# Designing a minibinder against nucleoside-diphosphate kinase

The target is nucleoside-diphosphate kinase from Caenorhabditis.

Target sequence: MTTVGSQNALKFLVVLKPEIVAHRVLAQVALSELRSNGIEIEEMRQMKISGSLAKQLYAQHQGKFFYDRLVRHISSGPVIAMRVSGNARKCIGSSRLWPRLEPTVQPIRQRFALSDVRNVAHASDEDAAEKELQLFELI

Starting minibinder sequence: NEEILREMDKFDQEEGDAAEEAIRGGDAELMKKRIKKYAKIKDPKFKPFADHYIRVLKEVLKVEQ

Computed backbone of the complex, before any changes:
């Protein structure tokens, strides 16, 4: 038997968006949902995202008709930025809200996302996770 | 196709912003007022959005209890 204590879990950026953070009950619900799904929150920081940082985070959407809305919205108030262990995208849910699912058994977005822009949280893809964590100084 | 999506996006920008403001305020009365307003929207192009906002606002009101 090898004595390997493996720490190969990928780390991901999760940012709870302003509409969730401003509502203190919703922020607590989101954090609880992450933890109950086995996502470990390693570091967490409340911050305001500058326009420049938001543009860098959403650079892949530059030129899209919704880009300015994404930048303006995520920089519109305090957020909670986190480094998490494990891929949180399944727990958070799809950015597509149509067709709808029953609200009682839903990812966080299906319960609380008002729209594709006001969609609870940003969660990094596997291939972007390290870059985004560096961008937020969470690694 | 895209024109309809742009109209839906504009509706969501305006009415979704109002629903978001009610959530950010944590004011149950504001959320209830938005629910009543959205229940009156009959245009089939926008009714699915209005029904969705109602469902989300009700879910927020529920978890506040």
């Amino acid at each position: 038997m090898t004595t390997v204590g493996s720490q190969n879990a990928l780390k991901f950026l999760v940012v709870l968006k302003p509409e969730i953070v401003a509502h203190r009950v919703l922020a607590q619900v989101a954090l609880s949902e992450l933890r109950s799904n086995g996502i470990e929150i390693e570091e967490m920081r409340q911050m305001k995202i500058s326009g420049s940082l938001a543009k860098q985070l959403y650079a892949q959407h530059q030129g899209k008709f919704f880009y300015d809305r994404l930048v303006r919205h995520i920089s519109s108030g305090p957020v909670i930025a986190m480094r998490v262990s494990g891929n949180a995208r399944k727990c958070i849910g799809s950015s597509r809200l149509w067709p709808r699912l029953e609200p009682t058994v839903q990812p966080i977005r299906q319960r609380f996302a008002l729209s594709d822009v006001r969609n609870v949280a940003h969660a990094s893809d596997e291939d972007a996770a390290e870059k985004e964590l560096q961008l937020f100084e969470l690694i | 196709n895209e024109e309809i999506l742009r109209e839906m996006d504009k509706f969501d920008q305006e009415e979704g912003d109002a629903a978001e403001e009610a959530i950010r305020g944590g004011d149950a009365e504001l959320m209830k007022k938005r629910i009543k307003k959205y229940a009156k929207i009959k245009d089939p192009k926008f009714k699915p959005f209005a029904d969705h906002y109602i469902r989300v606002l009700k879910e927020v009101l529920k978890v506040e209890q």

None of these binders has been made or tested, and every structure and binding effect described here is a computed prediction.

## Helices 1 and 3 along the target's Arg111–Arg118 stretch

The first design makes the change G16E in helix 1 and comes out behind the starting sequence in the prediction. Binder Gly16 has a backbone hydrogen bond with target Arg118. Glutamate forms salt bridges with target Arg69 and Arg118 and a hydrogen bond with Ser115, but binder Asp12 loses its own bridges to those arginines. The new acid seems to compete for partners already in use. The starting sequence remains the incumbent, the best design so far, on which each new change is made.

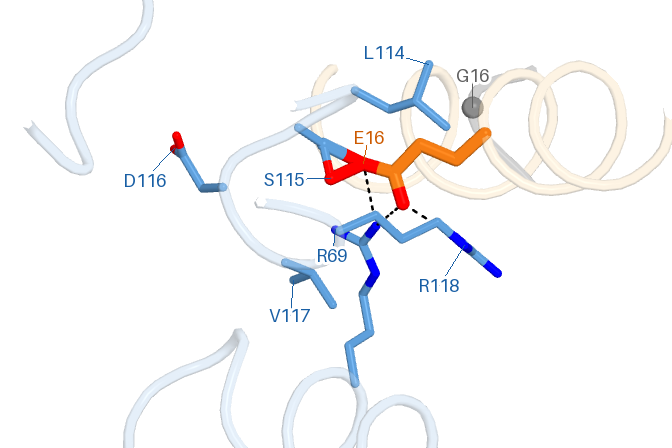
G16E near target Arg69, Ser115 and Arg118, with the old side chain in gray, the new one in orange and target residues in blue. The close-ups each come from a single predicted structure, whose polar contacts are dashed; the text goes by what most predictions agree on, which may be fewer bonds.

E59W, in helix 3, is predicted to destabilize the complex greatly. Binder Glu59 rests against target Arg111 and Phe112 and pairs with the arginine's charge. With tryptophan, the binder cannot be placed reliably, so lost charge and added bulk are only plausible causes.

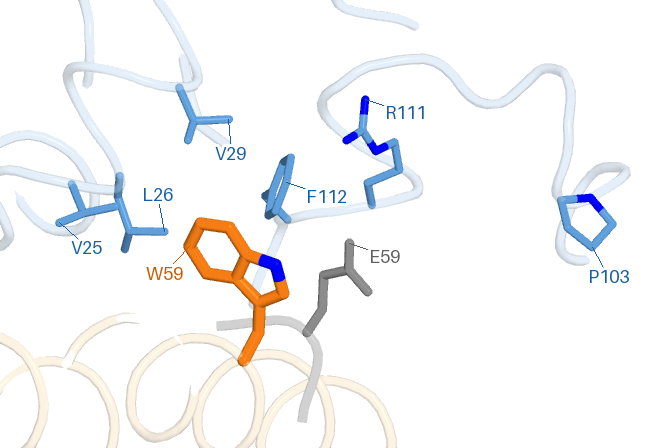
E59W with target Leu26, Arg111 and Phe112.

H52Y, also in helix 3, is predicted to be deleterious. Binder His52 lies against target Trp98 and Leu114 and hydrogen-bonds to Arg100 and the Ala113 backbone. Tyrosine instead touches target Leu97 and Trp98 and bonds to the Trp98 backbone, apparently a poor trade for the links the smaller ring makes.

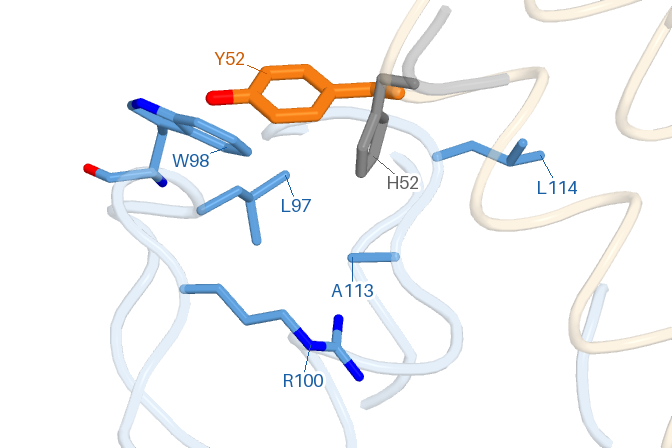
H52Y among target Leu97, Trp98, Arg100, Ala113 and Leu114.

With E20H in helix 1, the design comes out far behind in the prediction. Although binder Glu20 sits near the like charge of target Glu19, it forms a salt bridge with Arg118 and a hydrogen bond with His73. The histidine design yields no trustworthy structure, but a mostly neutral ring is unlikely to replace that salt bridge.

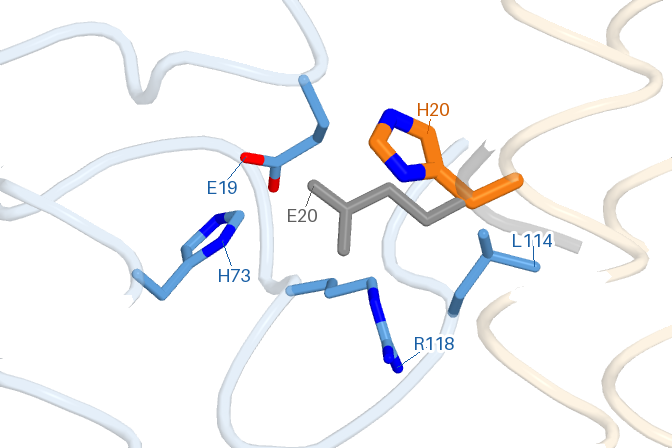
E20H beside target Glu19, His73 and Arg118.

H52D is predicted to be strongly deleterious. Aspartate only grazes target Arg100 and Leu114, giving up the histidine's hydrogen bonds and its packing against Trp98. Helix 1 loses contacts too, including the bond from binder Glu20 to target His73. An acid near an arginine looks attractive, but this one is probably too short to fill the site.

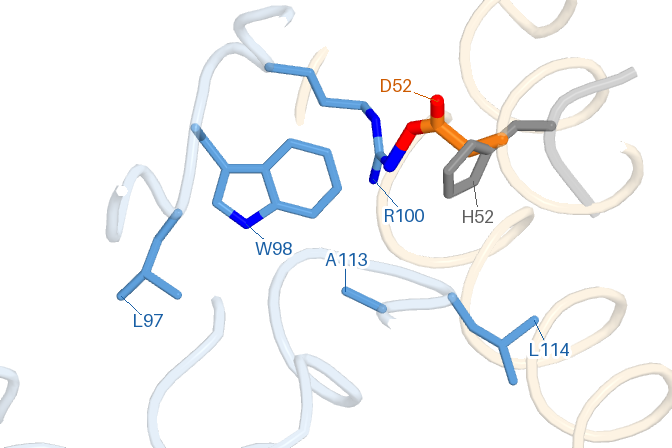
H52D with target Trp98, Arg100 and Leu114.

The helix 3 change Y53M comes out behind the incumbent in the prediction. Methionine settles against target Leu114, which the tyrosine hardly reaches. However, binder Ala19 loses that same leucine, and binder Asp12 and Gly16 lose their backbone hydrogen bonds with target Arg118. The local gain appears to cost helix 1 some of its fit.

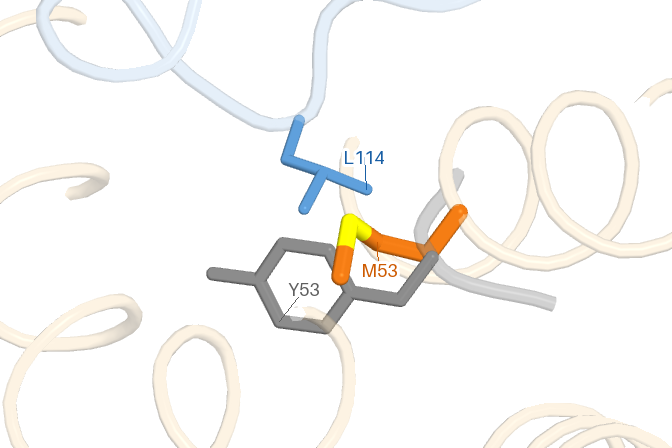
Y53M next to target Leu114.

## Helix 1 and the tip of helix 3

L5R, early in helix 1, is predicted to stabilize the complex, and this design becomes the incumbent. Neither leucine nor arginine holds a steady contact with the target here, so the contacts do not explain the gain.

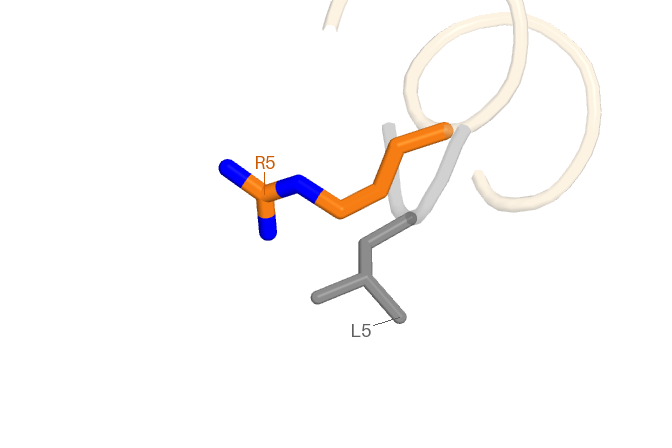
L5R, with the old binder laid onto the new pose and no target residue close enough to draw.

Q13M, further along helix 1, is predicted to be deleterious. Methionine keeps the glutamine's packing against target Arg69, but the backbone hydrogen bond with target Arg118 disappears. A polar side chain may suit these charged surroundings better.

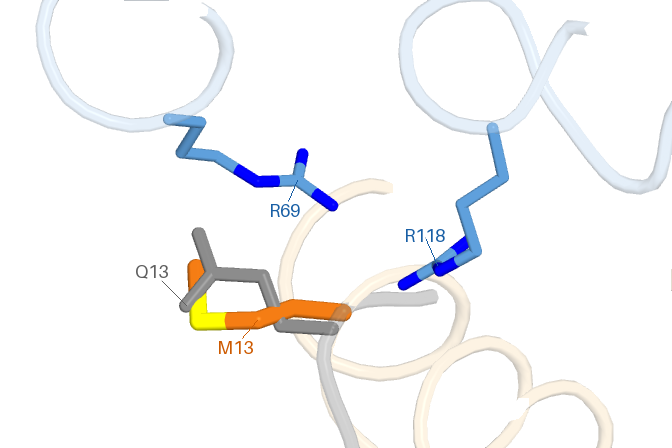
Q13M near target Arg69 and Arg118.

E20K falls far behind the incumbent in the prediction. It puts a positive charge where binder Glu20 pairs with target Arg118, and no dependable binding geometry emerges. Together with the histidine result, this suggests that the acid's bonds to target Arg118 and His73 outweigh any repulsion from Glu19.

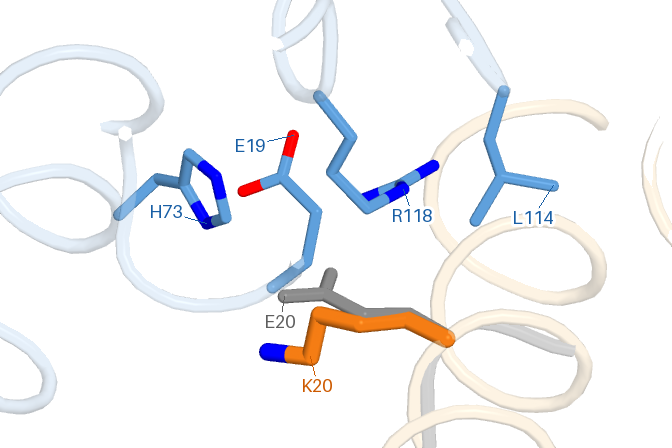
E20K beside target Glu19, His73 and Arg118.

V63D, at the tip of helix 3, is predicted to destabilize the complex severely. Binder Val63 touches the nonpolar target residues Val25 and Phe112, whereas aspartate keeps only Val25. The binder shifts, gaining contact with target Phe65 while its Ala19 leaves target Leu114 and its Glu20 loses the bond to target His73. A carboxylate is costly to strip of water, which probably makes it a poor match for this patch.

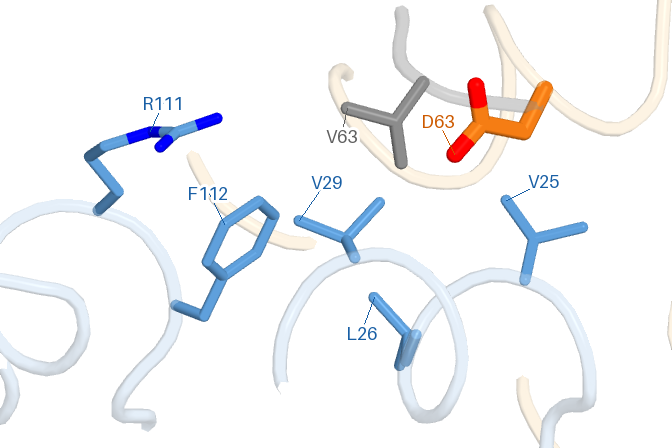
V63D with target Val25, Leu26 and Phe112.

## The N-terminal ends of helices 1 and 3

N1G, in the loop at the binder's N-terminus, comes out far ahead in the prediction and joins L5R in the incumbent. Neither asparagine nor glycine contacts the target steadily. Nearby, however, binder Ile4 now meets target Trp98, and binder Arg5 lies against target Arg96 despite their like charges, while binder Ile23 loses target His23. The effect looks indirect: a small, flexible first residue may let the start of helix 1 settle onto the target.

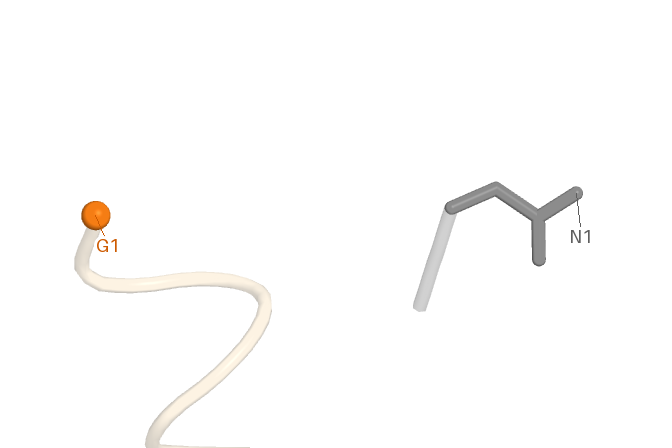
N1G, with the old binder superimposed on the new pose and no target residue near enough to show.

P48V, in helix 3, is predicted to be strongly deleterious. Valine packs against target Trp98, which proline only brushes. Meanwhile binder Ile4 loses Trp98 and binder Arg5 loses target Arg96, so the new contact seems to come at the expense of helix 1.

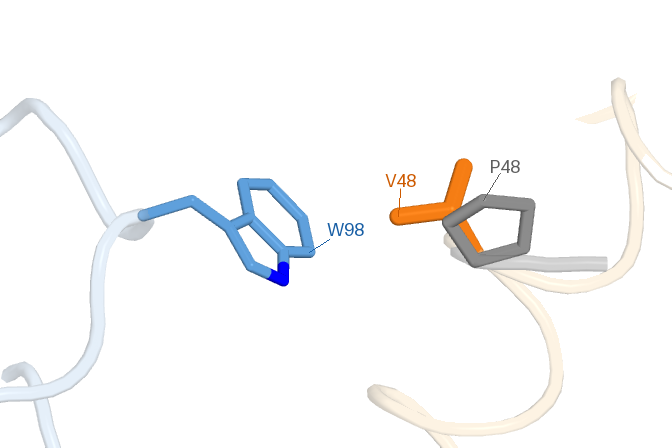
P48V next to target Trp98.

P48L also comes out far behind in the prediction. The larger leucine reaches target Trp98 too, with the same losses at binder Ile4 and Arg5. Both results suggest that a greasy side chain here competes with helix 1 for the tryptophan, although removing proline could also alter the backbone.

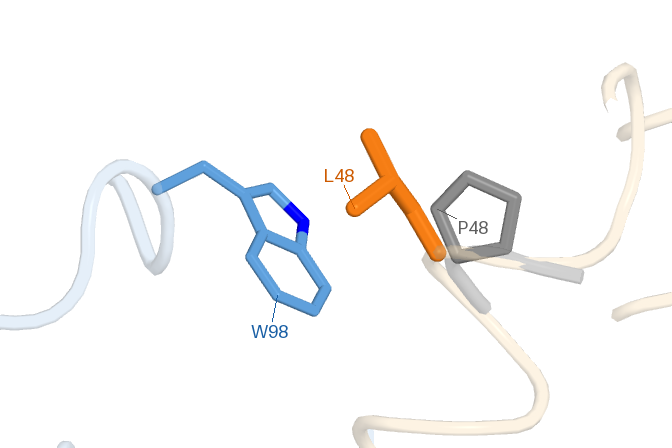
P48L beside target Trp98.

R5L restores the starting residue and is predicted to destabilize the complex greatly. In the incumbent, binder Arg5 lies along target Arg96 and forms a salt bridge with target Asp116. Leucine makes no lasting contact, and binder Ile4, Arg6 and Met8 lose their packing against target Trp98, Phe65 and Ser115, respectively. With Gly1 in place, a position that once had no steady partner appears to help anchor the helix.

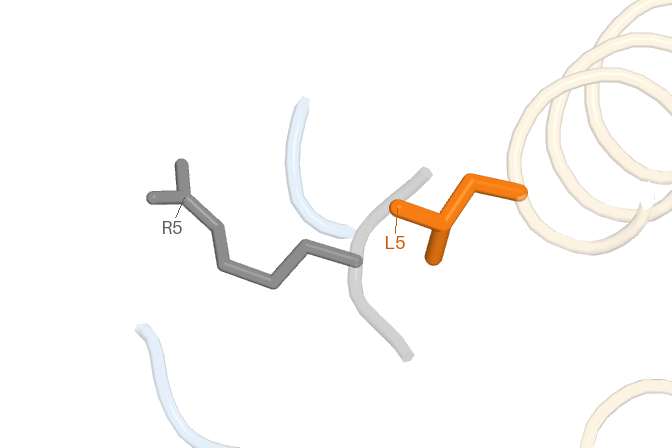
R5L, with the old binder overlaid on the new pose and no target residue within drawing range.

I4M, in helix 1, is predicted to be neutral, and the incumbent keeps isoleucine. Either side chain rests on target Trp98, suggesting that this nonpolar contact tolerates some variation in shape.

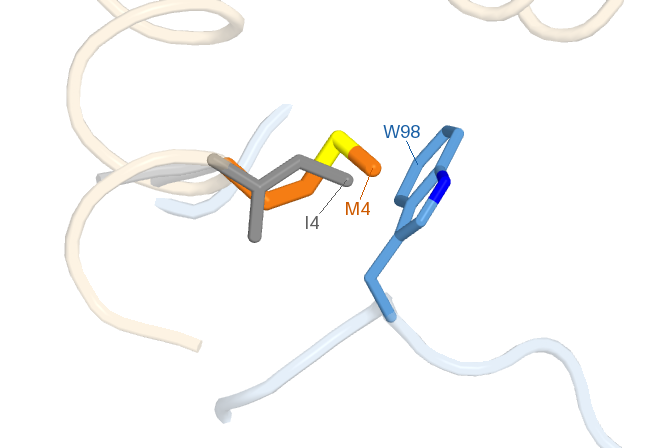
I4M with target Trp98.

With H52L in helix 3, the design comes out behind in the prediction. Leucine packs against target Leu97, Trp98 and Leu114, but its side chain cannot make the histidine's hydrogen bonds. Binder Ile4 and Arg5 also part from target Trp98 and Arg96. Tyrosine, aspartate and leucine all lose the bonds to target Arg100 and Ala113, so histidine's advantage probably lies in combining these with ring packing.

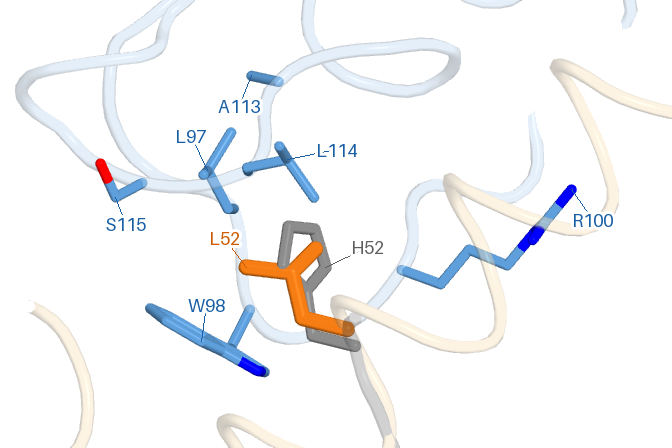
H52L among target Leu97, Trp98, Arg100, Ala113 and Leu114.

## The charged face of helix 1

R5E reverses a charge and is predicted to be neutral, so arginine stays. Binder Arg5 pairs with target Asp116 while lying near the positive Arg96. Glutamate does the opposite, pairing with target Arg96 while lying near the negative Asp116. Either charge finds a partner, which may explain why both serve better than leucine.

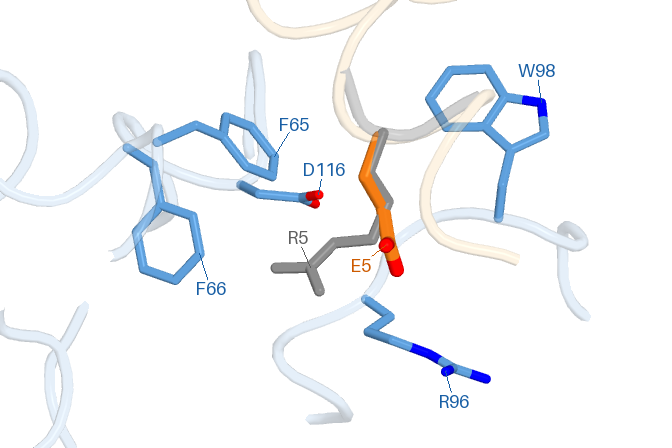
R5E near target Phe65, Arg96, Trp98 and Asp116.

D12E comes out far behind the incumbent in the prediction. Glutamate retains the salt bridges to target Arg69 and Arg118 and the hydrogen bond to Ser115. It loses the aspartate's close packing against these residues and the backbone hydrogen bond with Arg118, while binder Ile4 and Arg5 leave target Trp98 and Arg96. An extra methylene seems enough to unseat the helix, even with the charge conserved.

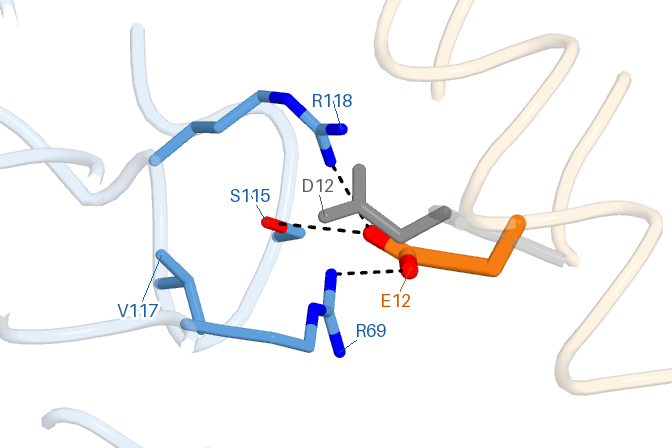
D12E among target Arg69, Ser115 and Arg118.

R6V is predicted to be neutral and is not carried forward. Valine lies against target Phe65 as arginine does, so this contact apparently does not depend on charge.

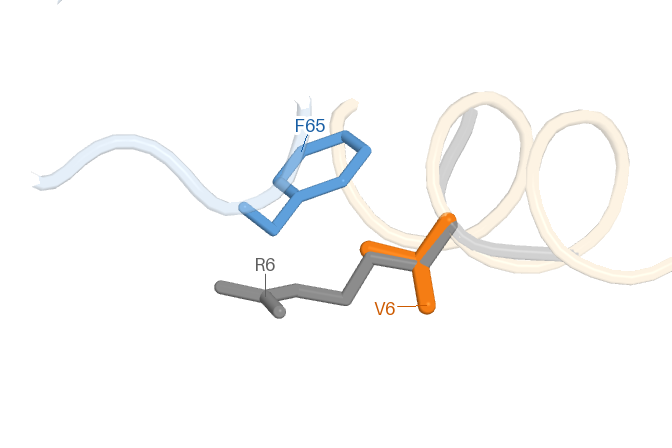
R6V next to target Phe65.

## The interface as a whole

The best design is N1G+L5R, which comes out far ahead of the starting sequence in the prediction and has a confidently modelled interface.

Final sequence: GEEIRREMDKFDQEEGDAAEEAIRGGDAELMKKRIKKYAKIKDPKFKPFADHYIRVLKEVLKVEQ

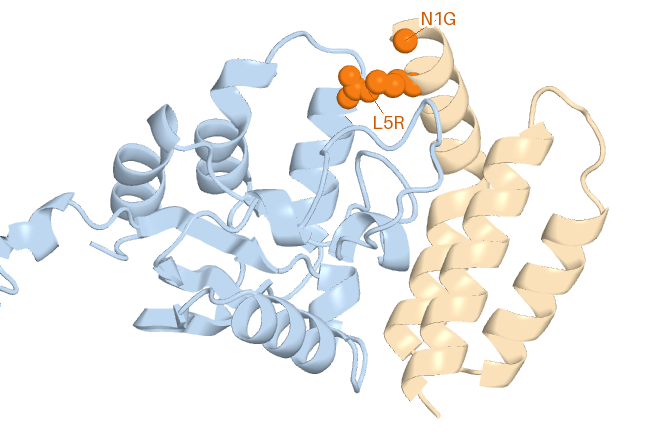
The whole final complex, with the target in pale blue, the binder in pale orange and the changes N1G+L5R as orange spheres.

In the middle of helix 1, the predictions favor well-placed acids facing the target's arginines. Binder Asp9 and Asp12 pair with target Arg69, and binder Asp12, Asp17 and Glu20 pair with target Arg118. Position 12 prefers the short aspartate, position 13 glutamine over methionine, and position 20 glutamate over histidine or lysine. At the start of the binder, the predictions favor glycine at position 1, a nonpolar side chain at 4 for target Trp98, and a charged one of either sign at 5. Position 6 accepts arginine or valine.

In helix 3, they favor keeping binder Pro48 and Tyr53, along with His52 for its mix of packing and hydrogen bonds, Glu59 for target Arg111, and Val63 for target Phe112. Binder Ala19, Ile23, Val56 and Val60 cover the nonpolar surface around target Leu114 and Phe112, although no design varies them.

The predictions argue against an extra acid at binder position 16, an acid at 52 or 63, tryptophan at 59, and valine or leucine at 48. Several of these add a contact while displacing others, so each change is best judged by what happens across the whole interface.